Researcher: The target is a VCBS repeat-containing protein from Rotaria magnacalcarata.

Target sequence: MGIFLGYGNGNFTAQTTFATGSSPYSLAVGDFNSDNRLDVVVVNFANANIGIFLSQGNGTFSAQRTFATGSSPYSIAVGDLNNDNRLDVVVANAGSATVSILLGYGNGSFTTQMAFASGLYPTSVVVGDFNNDTQADIADGNSSGASVTVFLQTC

Starting minibinder: SFERIEYKPTVERLSDDTAKVIARNVDDPSLKMEGIKEDFDDSPLQLLSATPDGITFKNSGNTLTLPL

The two are predicted to dock like this:
């Protein structure tokens, strides 16, 4: 897995190359520390964590911070899962047959994961409002189980 | 908290070039999502996206959105 951190001052060419060049591992882009600069979160498949790189506004990124997930994380999605206007992440963990929810504190850090059982070998995950109740929901594709798991938020 | 629902999609061939895709709730098979698509093959389905319009699946050359 190679990650090439680009300029970070709005240079989308570097960010596009980074996303394309790391296709075996998933990543997400967003403003995770509320500084109006795009940051990068990557999935670290072999290490069972995610890593966040915060843009520093001078064309550089911070050192990676890591946050634990289930085993063999494969895919990541971004959303606001608790309506606090802070970006959160959901991770499909193929090895543990779970999804992880990590809630953002808005400062580039996340809560300890909440793990939810899914099907066999989840490799894709999406976040959206699937039942029009204004609460974010989660769906994941379980490639070995040939199934989809939907998590509808009820609170 | 989250309500967890598992769906298993299957493909039912209606004709040589038309298929029905049915994703049934594992715990209550009477609850389902379904759609009909021309030129849809029997290869394994993969999740492509989910939006308020539904869950989009793909296989070897086709996509189909099943409304939730």
């Amino acid at each position: 897995m190679g990650i090439f951190l680009g300029y970070g001052n709005g240079n989308f060419t570097a960010q596009t190359t980074f996303a394309t060049g790391s296709s075996p591992y998933s990543l997400a882009v967003g403003d995770f520390n509320s500084d109006n600069r795009l940051d990068v979160v990557v999935v670290n498949f072999a290490n069972a964590n995610i890593g966040i790189f915060l843009s520093q506004g001078n064309g550089t990124f911070s050192a990676q911070r890591t946050f634990a997930t289930g085993s063999s994380p494969y895919s990541i999605a971004v959303g606001d899962l608790n309506n606090d206007n802070r970006l959160d992440v959901v991770v499909a963990n193929a090895g543990s047959a779970t999804v992880s929810i990590l809630l953002g504190y808005g400062n580039g850090s996340f809560t300890t994961q909440m793990a939810f059982a899914s099907g066999l070998y989840p490799t894709s995950v999406v976040v959206g409002d699937f039942n029009n109740d204004t609460q974010a929901d989660i769906a994941d594709g379980n490639s070995s189980g040939a199934s989809v798991t939907v998590f509808l938020q009820t609170c | 908290s989250f309500e967890r629902i598992e769906y298993k999609p299957t493909v039912e061939r209606l004709s040589d070039d038309t298929a029905k895709v049915i994703a049934r709730n594992v715990d209550d098979p009477s609850l389902k999502m379904e759609g009909i698509k021309e030129d849809f093959d029997d290869s394994p389905l993969q999740l492509l996206s989910a939006t308020p319009d539904g869950i989009t699946f793909k296989n070897s050359g086709n996509t189909l959105t099943l409304p939730l």

All structures and binding effects here are predicted from modelled interfaces, not measured.

Is a variant with S to L at position 1 and R to F at position 4 likely to gain or lose affinity?

Modeller: It is predicted to lose a great deal. In the binder's first strand, S1 hydrogen-bonds to target T154, while R4 bonds to the backbone of target A117 and S118 and lies against S118, T149 and F151. The variant cannot be placed reliably, so neither substitution can be singled out. The starting design remains the baseline.

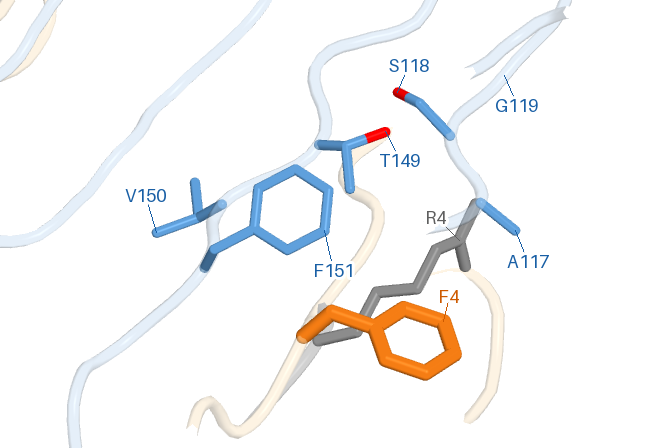
R to F at position 4 near target A117, S118 and F151, with the old side chain gray, the new one orange and target residues blue. In every panel, a dashed line is a polar contact in that particular model; the text counts only contacts that most of the models share.

Researcher: How would F to M at position 2, with R to T at position 4, change engagement?

Modeller: Predicted engagement weakens sharply, and both are dropped. Binder F2, also in the first strand, sits in a largely hydrophobic patch of target I101, F116, I138, F151, L152 and Q153. Methionine may fill it less well than an aromatic ring, but position 4 changes too, and again no dependable pose emerges.

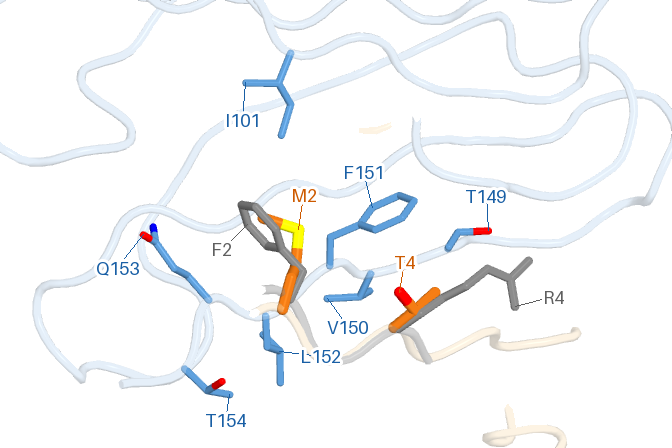
F to M at position 2 and R to T at position 4, near target I101, F151 and Q153.

Researcher: Would P to V at position 9 make binding worse or better?

Modeller: Better, by prediction. The proline only grazes target A146 and S147, whereas valine forms a backbone hydrogen bond with A146 and rests against S147. Valine has the backbone NH that proline lacks, which probably lets the first strand extend its pairing with the target. Binder K8 also gains contact with target A146, and binder P52 and I55 with target F130. V9 joins the baseline.

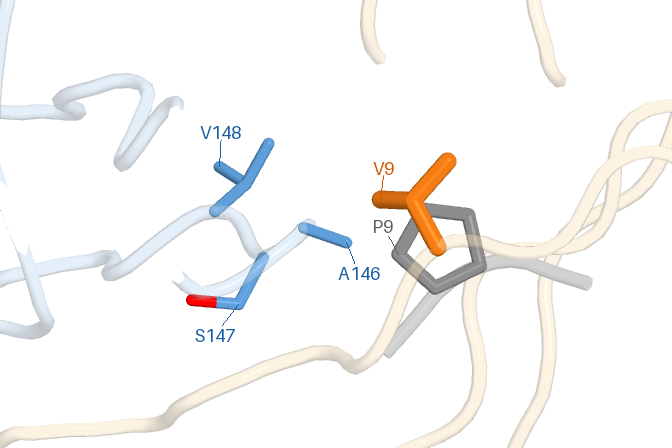
P to V at position 9, beside target A146, S147 and V148.

Researcher: Does N to Q at position 62 reduce the binder's hold?

Modeller: No, the predicted hold is about the same. Neither amide makes a lasting target contact from this site in the sixth strand. Binder L47 loses its contact with target G141 at no evident cost. The baseline keeps N62.

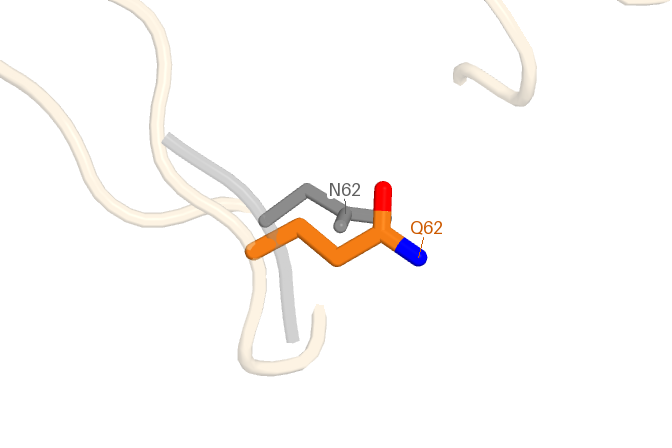
N to Q at position 62, with no target residue close enough to draw.

Researcher: What does R to I at position 4 do to affinity?

Modeller: It leaves predicted affinity essentially alone. Isoleucine keeps the contact with target F151 but gives up arginine's hydrogen bonds and its packing against S118 and T149, which suggests those are dispensable. Binder L47 again loses target G141. R4 stays.

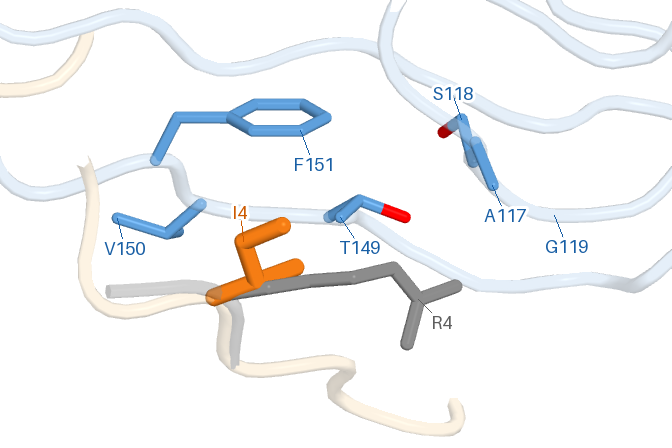
R to I at position 4, near target S118, T149 and F151.

Researcher: Is L to M at position 48, with P to Y at position 52, likely to gain or lose affinity?

Modeller: A gain is predicted. Position 48, in the fourth strand, only skims target V126 with either residue. In a binder loop, P52 lies against target D129, F130 and N132; tyrosine keeps the packing on N132 and makes a backbone hydrogen bond with D129. Freeing another backbone NH is a plausible reason, though this variant does not separate the substitutions. Both enter the baseline.

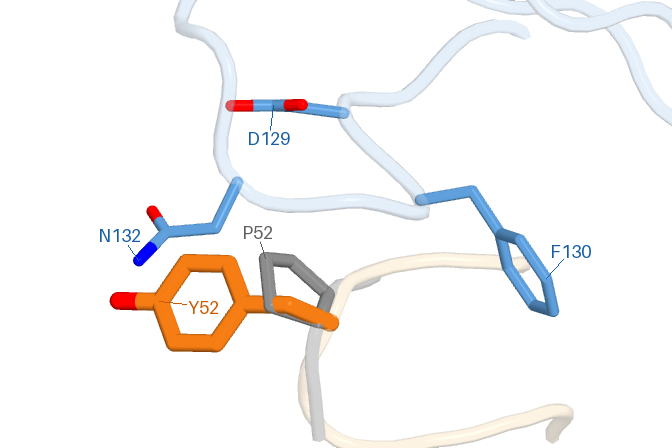
P to Y at position 52, beside target D129, F130 and N132.

Researcher: How would Y to L at position 52 change engagement?

Modeller: It weakens modelled engagement. Leucine still touches target N132, but the backbone bond to D129 disappears. Since leucine also has an NH, the tyrosine side chain may help position the loop for that bond. Y52 stays.

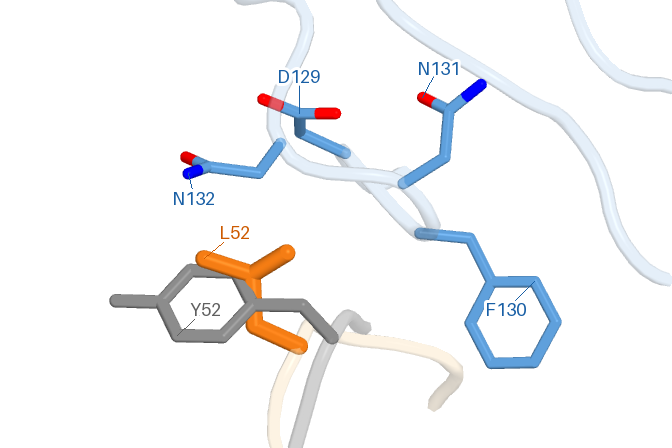
Y to L at position 52, beside target D129, F130 and N132.

Researcher: Would K to V at position 32 and I to T at position 36 make binding worse or better?

Modeller: Much worse in the prediction, so neither is kept. These third-strand positions have no stable target contact before or after, yet the binder shifts. Its I5, M33 and L47 lose target L152, F130 and V126 respectively, while its L45 and N59 reach F130 and its N62 reaches V126. An effect on the binder's own fold is possible, but the contacts do not reveal the cause.

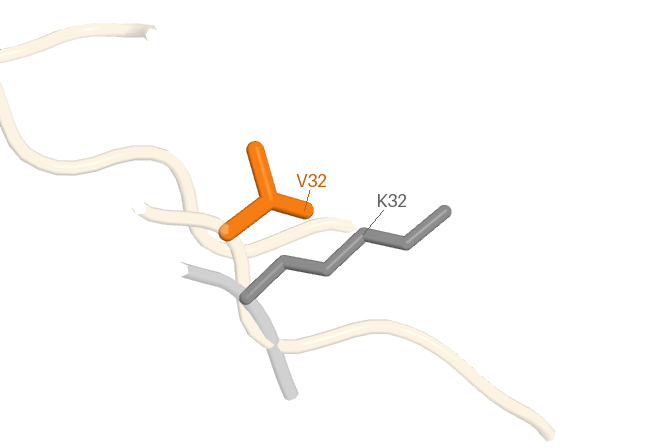
K to V at position 32, with no target residue near enough to show.

Researcher: Does E to L at position 6, with A to S at position 50, reduce the hold?

Modeller: Yes, the computed hold is reduced. In the first strand, E6 hydrogen-bonds to target S147; leucine's side chain cannot, and lies against T149 instead. Position 50, in the fourth strand, touches target F130 either way. Nearby, binder G54 gains a backbone bond with F130, but binder Y52 loses target D129 and N132, and binder M33 loses F130. Either substitution could be responsible, and both are dropped.

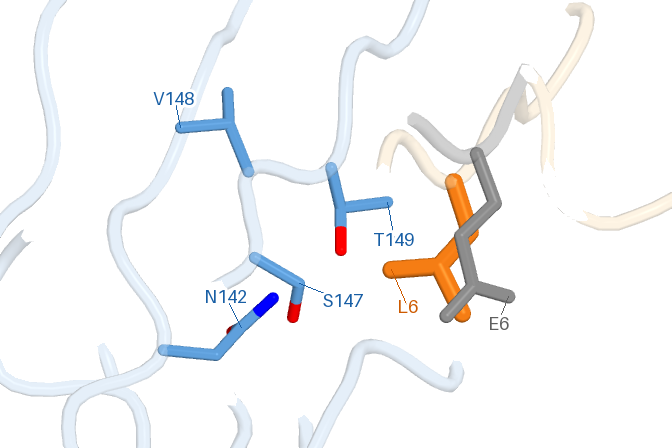
E to L at position 6, near target S147 and T149.

Researcher: What does V to W at position 9 do to affinity?

Modeller: It greatly reduces predicted affinity. Tryptophan keeps the backbone bond with target A146 and spreads across A146, S147 and V148. However, binder K8 loses its packing on A146, and binder M33 and I55 lose target F130. The bulky ring may stop the rest of the binder from seating well. V9 stays.

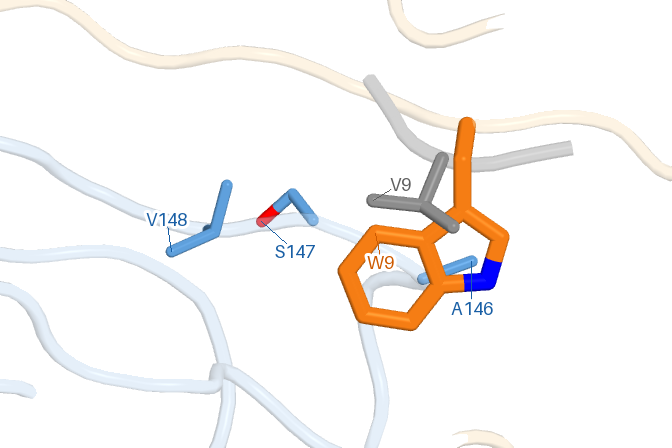
V to W at position 9, beside target A146, S147 and V148.

Researcher: Is L to F at position 47, with Y to E at position 52, likely to gain or lose affinity?

Modeller: It is expected to lose affinity. In the fourth strand, L47 covers target V126, A139 and D140, and phenylalanine adds G141 and V148. Glutamate hydrogen-bonds to target N132 but lacks the backbone bond to D129, and binder I5, K8 and V9 lose some packing. Losing tyrosine would fit the earlier leucine result, though the larger ring at 47 may also matter. Neither is kept.

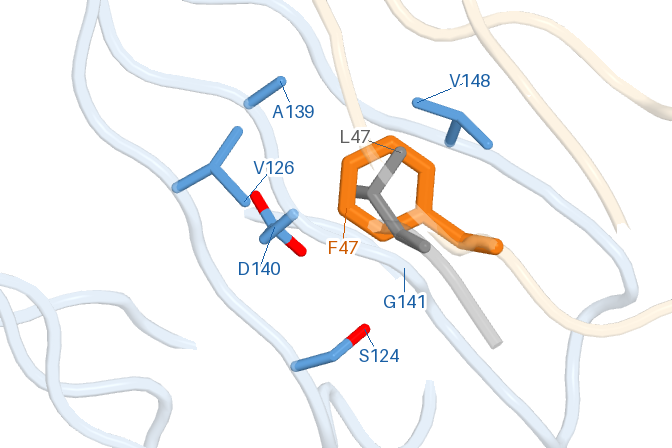
L to F at position 47, near target V126, A139, D140, G141 and V148.

Researcher: How would R to L at position 4 and I to A at position 5 change engagement?

Modeller: They weaken predicted engagement severely. Binder I5 pairs its backbone with target V150 and leans on L152. In the variant's different pose, A5 pairs with L152 instead, and L4 meets target F116, F151 and Q153. The strand appears to slip out of register, perhaps because leucine favors the patch that binder F2 occupies in the baseline, or because alanine anchors less well. The baseline stands.

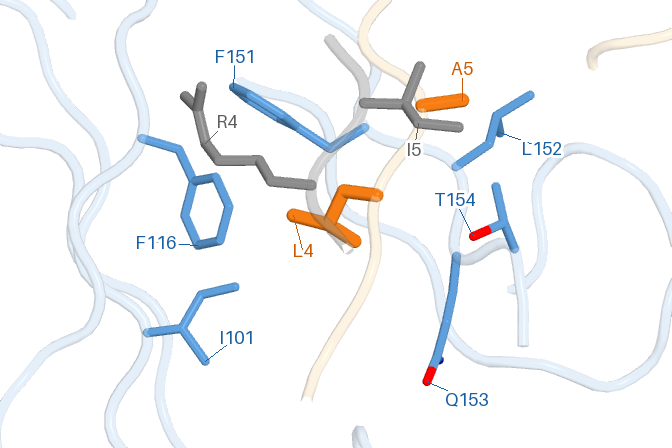
R to L at position 4 and I to A at position 5 near target F116, F151 and L152, with the old binder laid onto the new pose.

Researcher: Would K to T at position 8 and I to S at position 55 make binding worse or better?

Modeller: Far worse, as modelled. Binder K8 bonds to the backbone of target G145 and rests on A146, while threonine hardly reaches the target. In the fifth strand, I55 meets target F130, and small, polar serine loses that contact. The pose shifts, and binder M33 and Y52 lose their contacts too. Separate parts of the interface change together, so the cause is unresolved. Both are dropped.

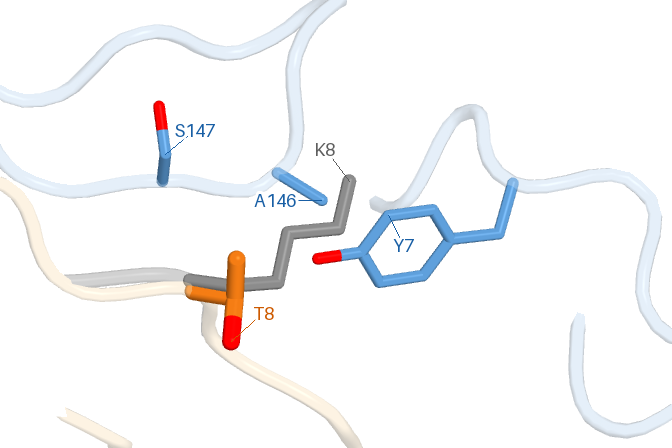
K to T at position 8 near target A146 and S147, with the old binder laid onto the new pose.

Researcher: On the current baseline, does N to Q at position 62 reduce the hold?

Modeller: No, the predicted hold is again much the same. With M48 and Y52 present, neither amide settles against the target. N62 stays.

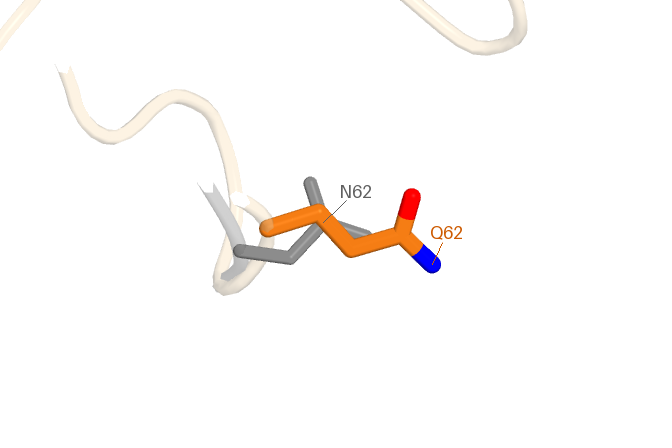
N to Q at position 62, with no target residue within drawing range.

Researcher: What do R to K at position 4 and K to R at position 8 do to affinity?

Modeller: They leave computed affinity about where it is. K4 retains the bond to target A117 and the packing on T149 and F151. R8 loses the bond to target G145 and only brushes A146 and S147, so that bond seems inessential, at least with both positive charges preserved. The baseline is unchanged.

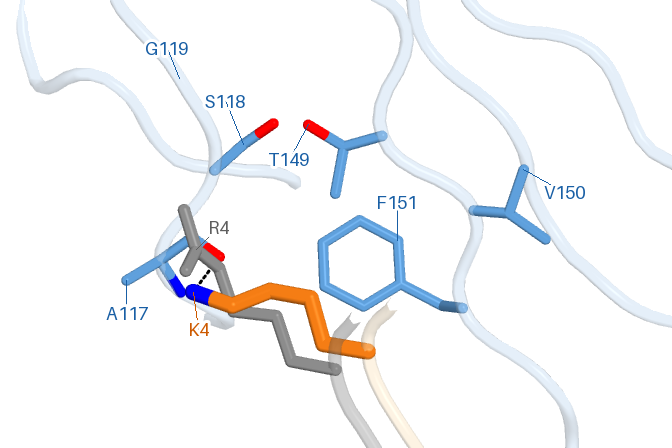
R to K at position 4, near target A117, T149 and F151.

Researcher: Is Y to A at position 52 likely to gain or lose affinity?

Modeller: A loss is predicted. Alanine makes only glancing contact with target D129, F130 and N132, and the backbone bond to D129 is gone. As with leucine, an available NH seems insufficient without tyrosine's side chain. Y52 stays.

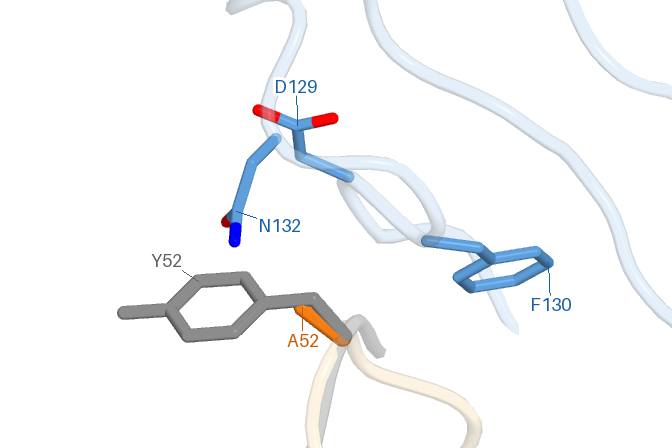
Y to A at position 52, beside target D129, F130 and N132.

Researcher: How would T to F at position 63 change engagement?

Modeller: Predicted engagement is essentially unchanged. Neither residue makes a persistent target contact from the sixth strand, so the ring apparently finds nothing to grip. T63 stays.

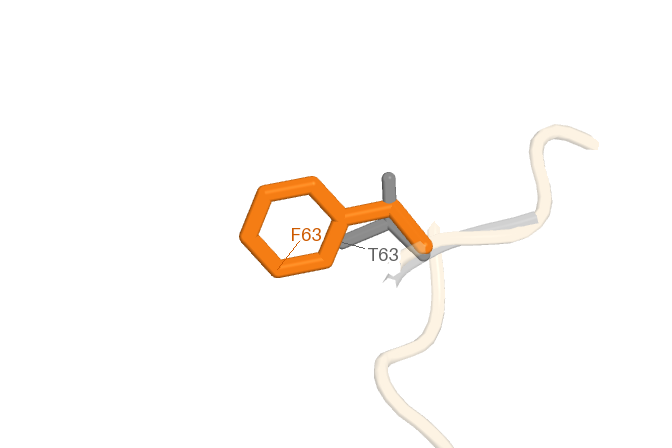
T to F at position 63, with the old binder laid onto the new pose and no target residue close enough to draw.

Researcher: Would R to A at position 4 make binding worse or better?

Modeller: Neither, according to the prediction. Alanine loses the hydrogen bonds to target A117 and S118 but still touches F151, and binder L47 gains target V148. As with isoleucine, arginine's charge and reach appear unnecessary. The baseline keeps R4.

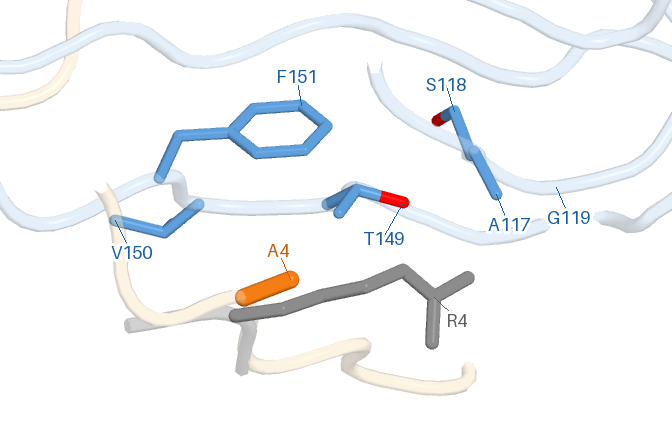
R to A at position 4, near target A117, S118 and F151.

Researcher: Which design is best overall?

Modeller: The one carrying P to V at position 9, L to M at position 48 and P to Y at position 52. Its predicted binding is far better than the starting design's, and its interface is modelled with confidence.

Final sequence: SFERIEYKVTVERLSDDTAKVIARNVDDPSLKMEGIKEDFDDSPLQLMSATYDGITFKNSGNTLTLPL

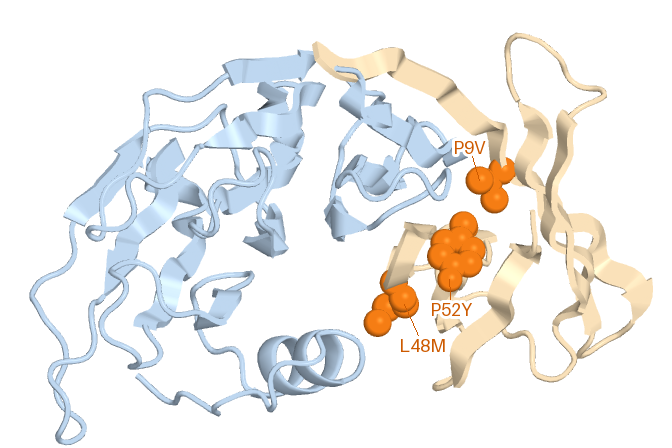
The final complex, with the target pale blue, the binder pale orange and side chains that differ from the start as orange spheres.

Researcher: What does this target want from a binder?

Modeller: The predictions favor a strand, binder positions 1 to 9, whose backbone pairs with target T154, L152, V150, V148 and A146. Position 9 does best with compact valine, ahead of proline or bulky tryptophan. They also support keeping aromatic F2 in the hydrophobic patch, aliphatic I5 against target L152, and polar S1 and E6 for hydrogen bonds, although each is changed only alongside another substitution. Position 4 tolerates isoleucine or alanine, and lysine when paired with arginine at 8.

Beyond that strand, they favor tyrosine at 52, beside target D129 and N132, over leucine or alanine. The best design also has nonpolar M33, A50, I55 and L68 around target F130, L47 on target V126, and F57 on target V148. Positions 62 and 63 offer no predicted gain with the residues tried. The changes to avoid are those that shift the strand's register or pull the binder off target F130, even when they add contacts locally or lie outside the interface.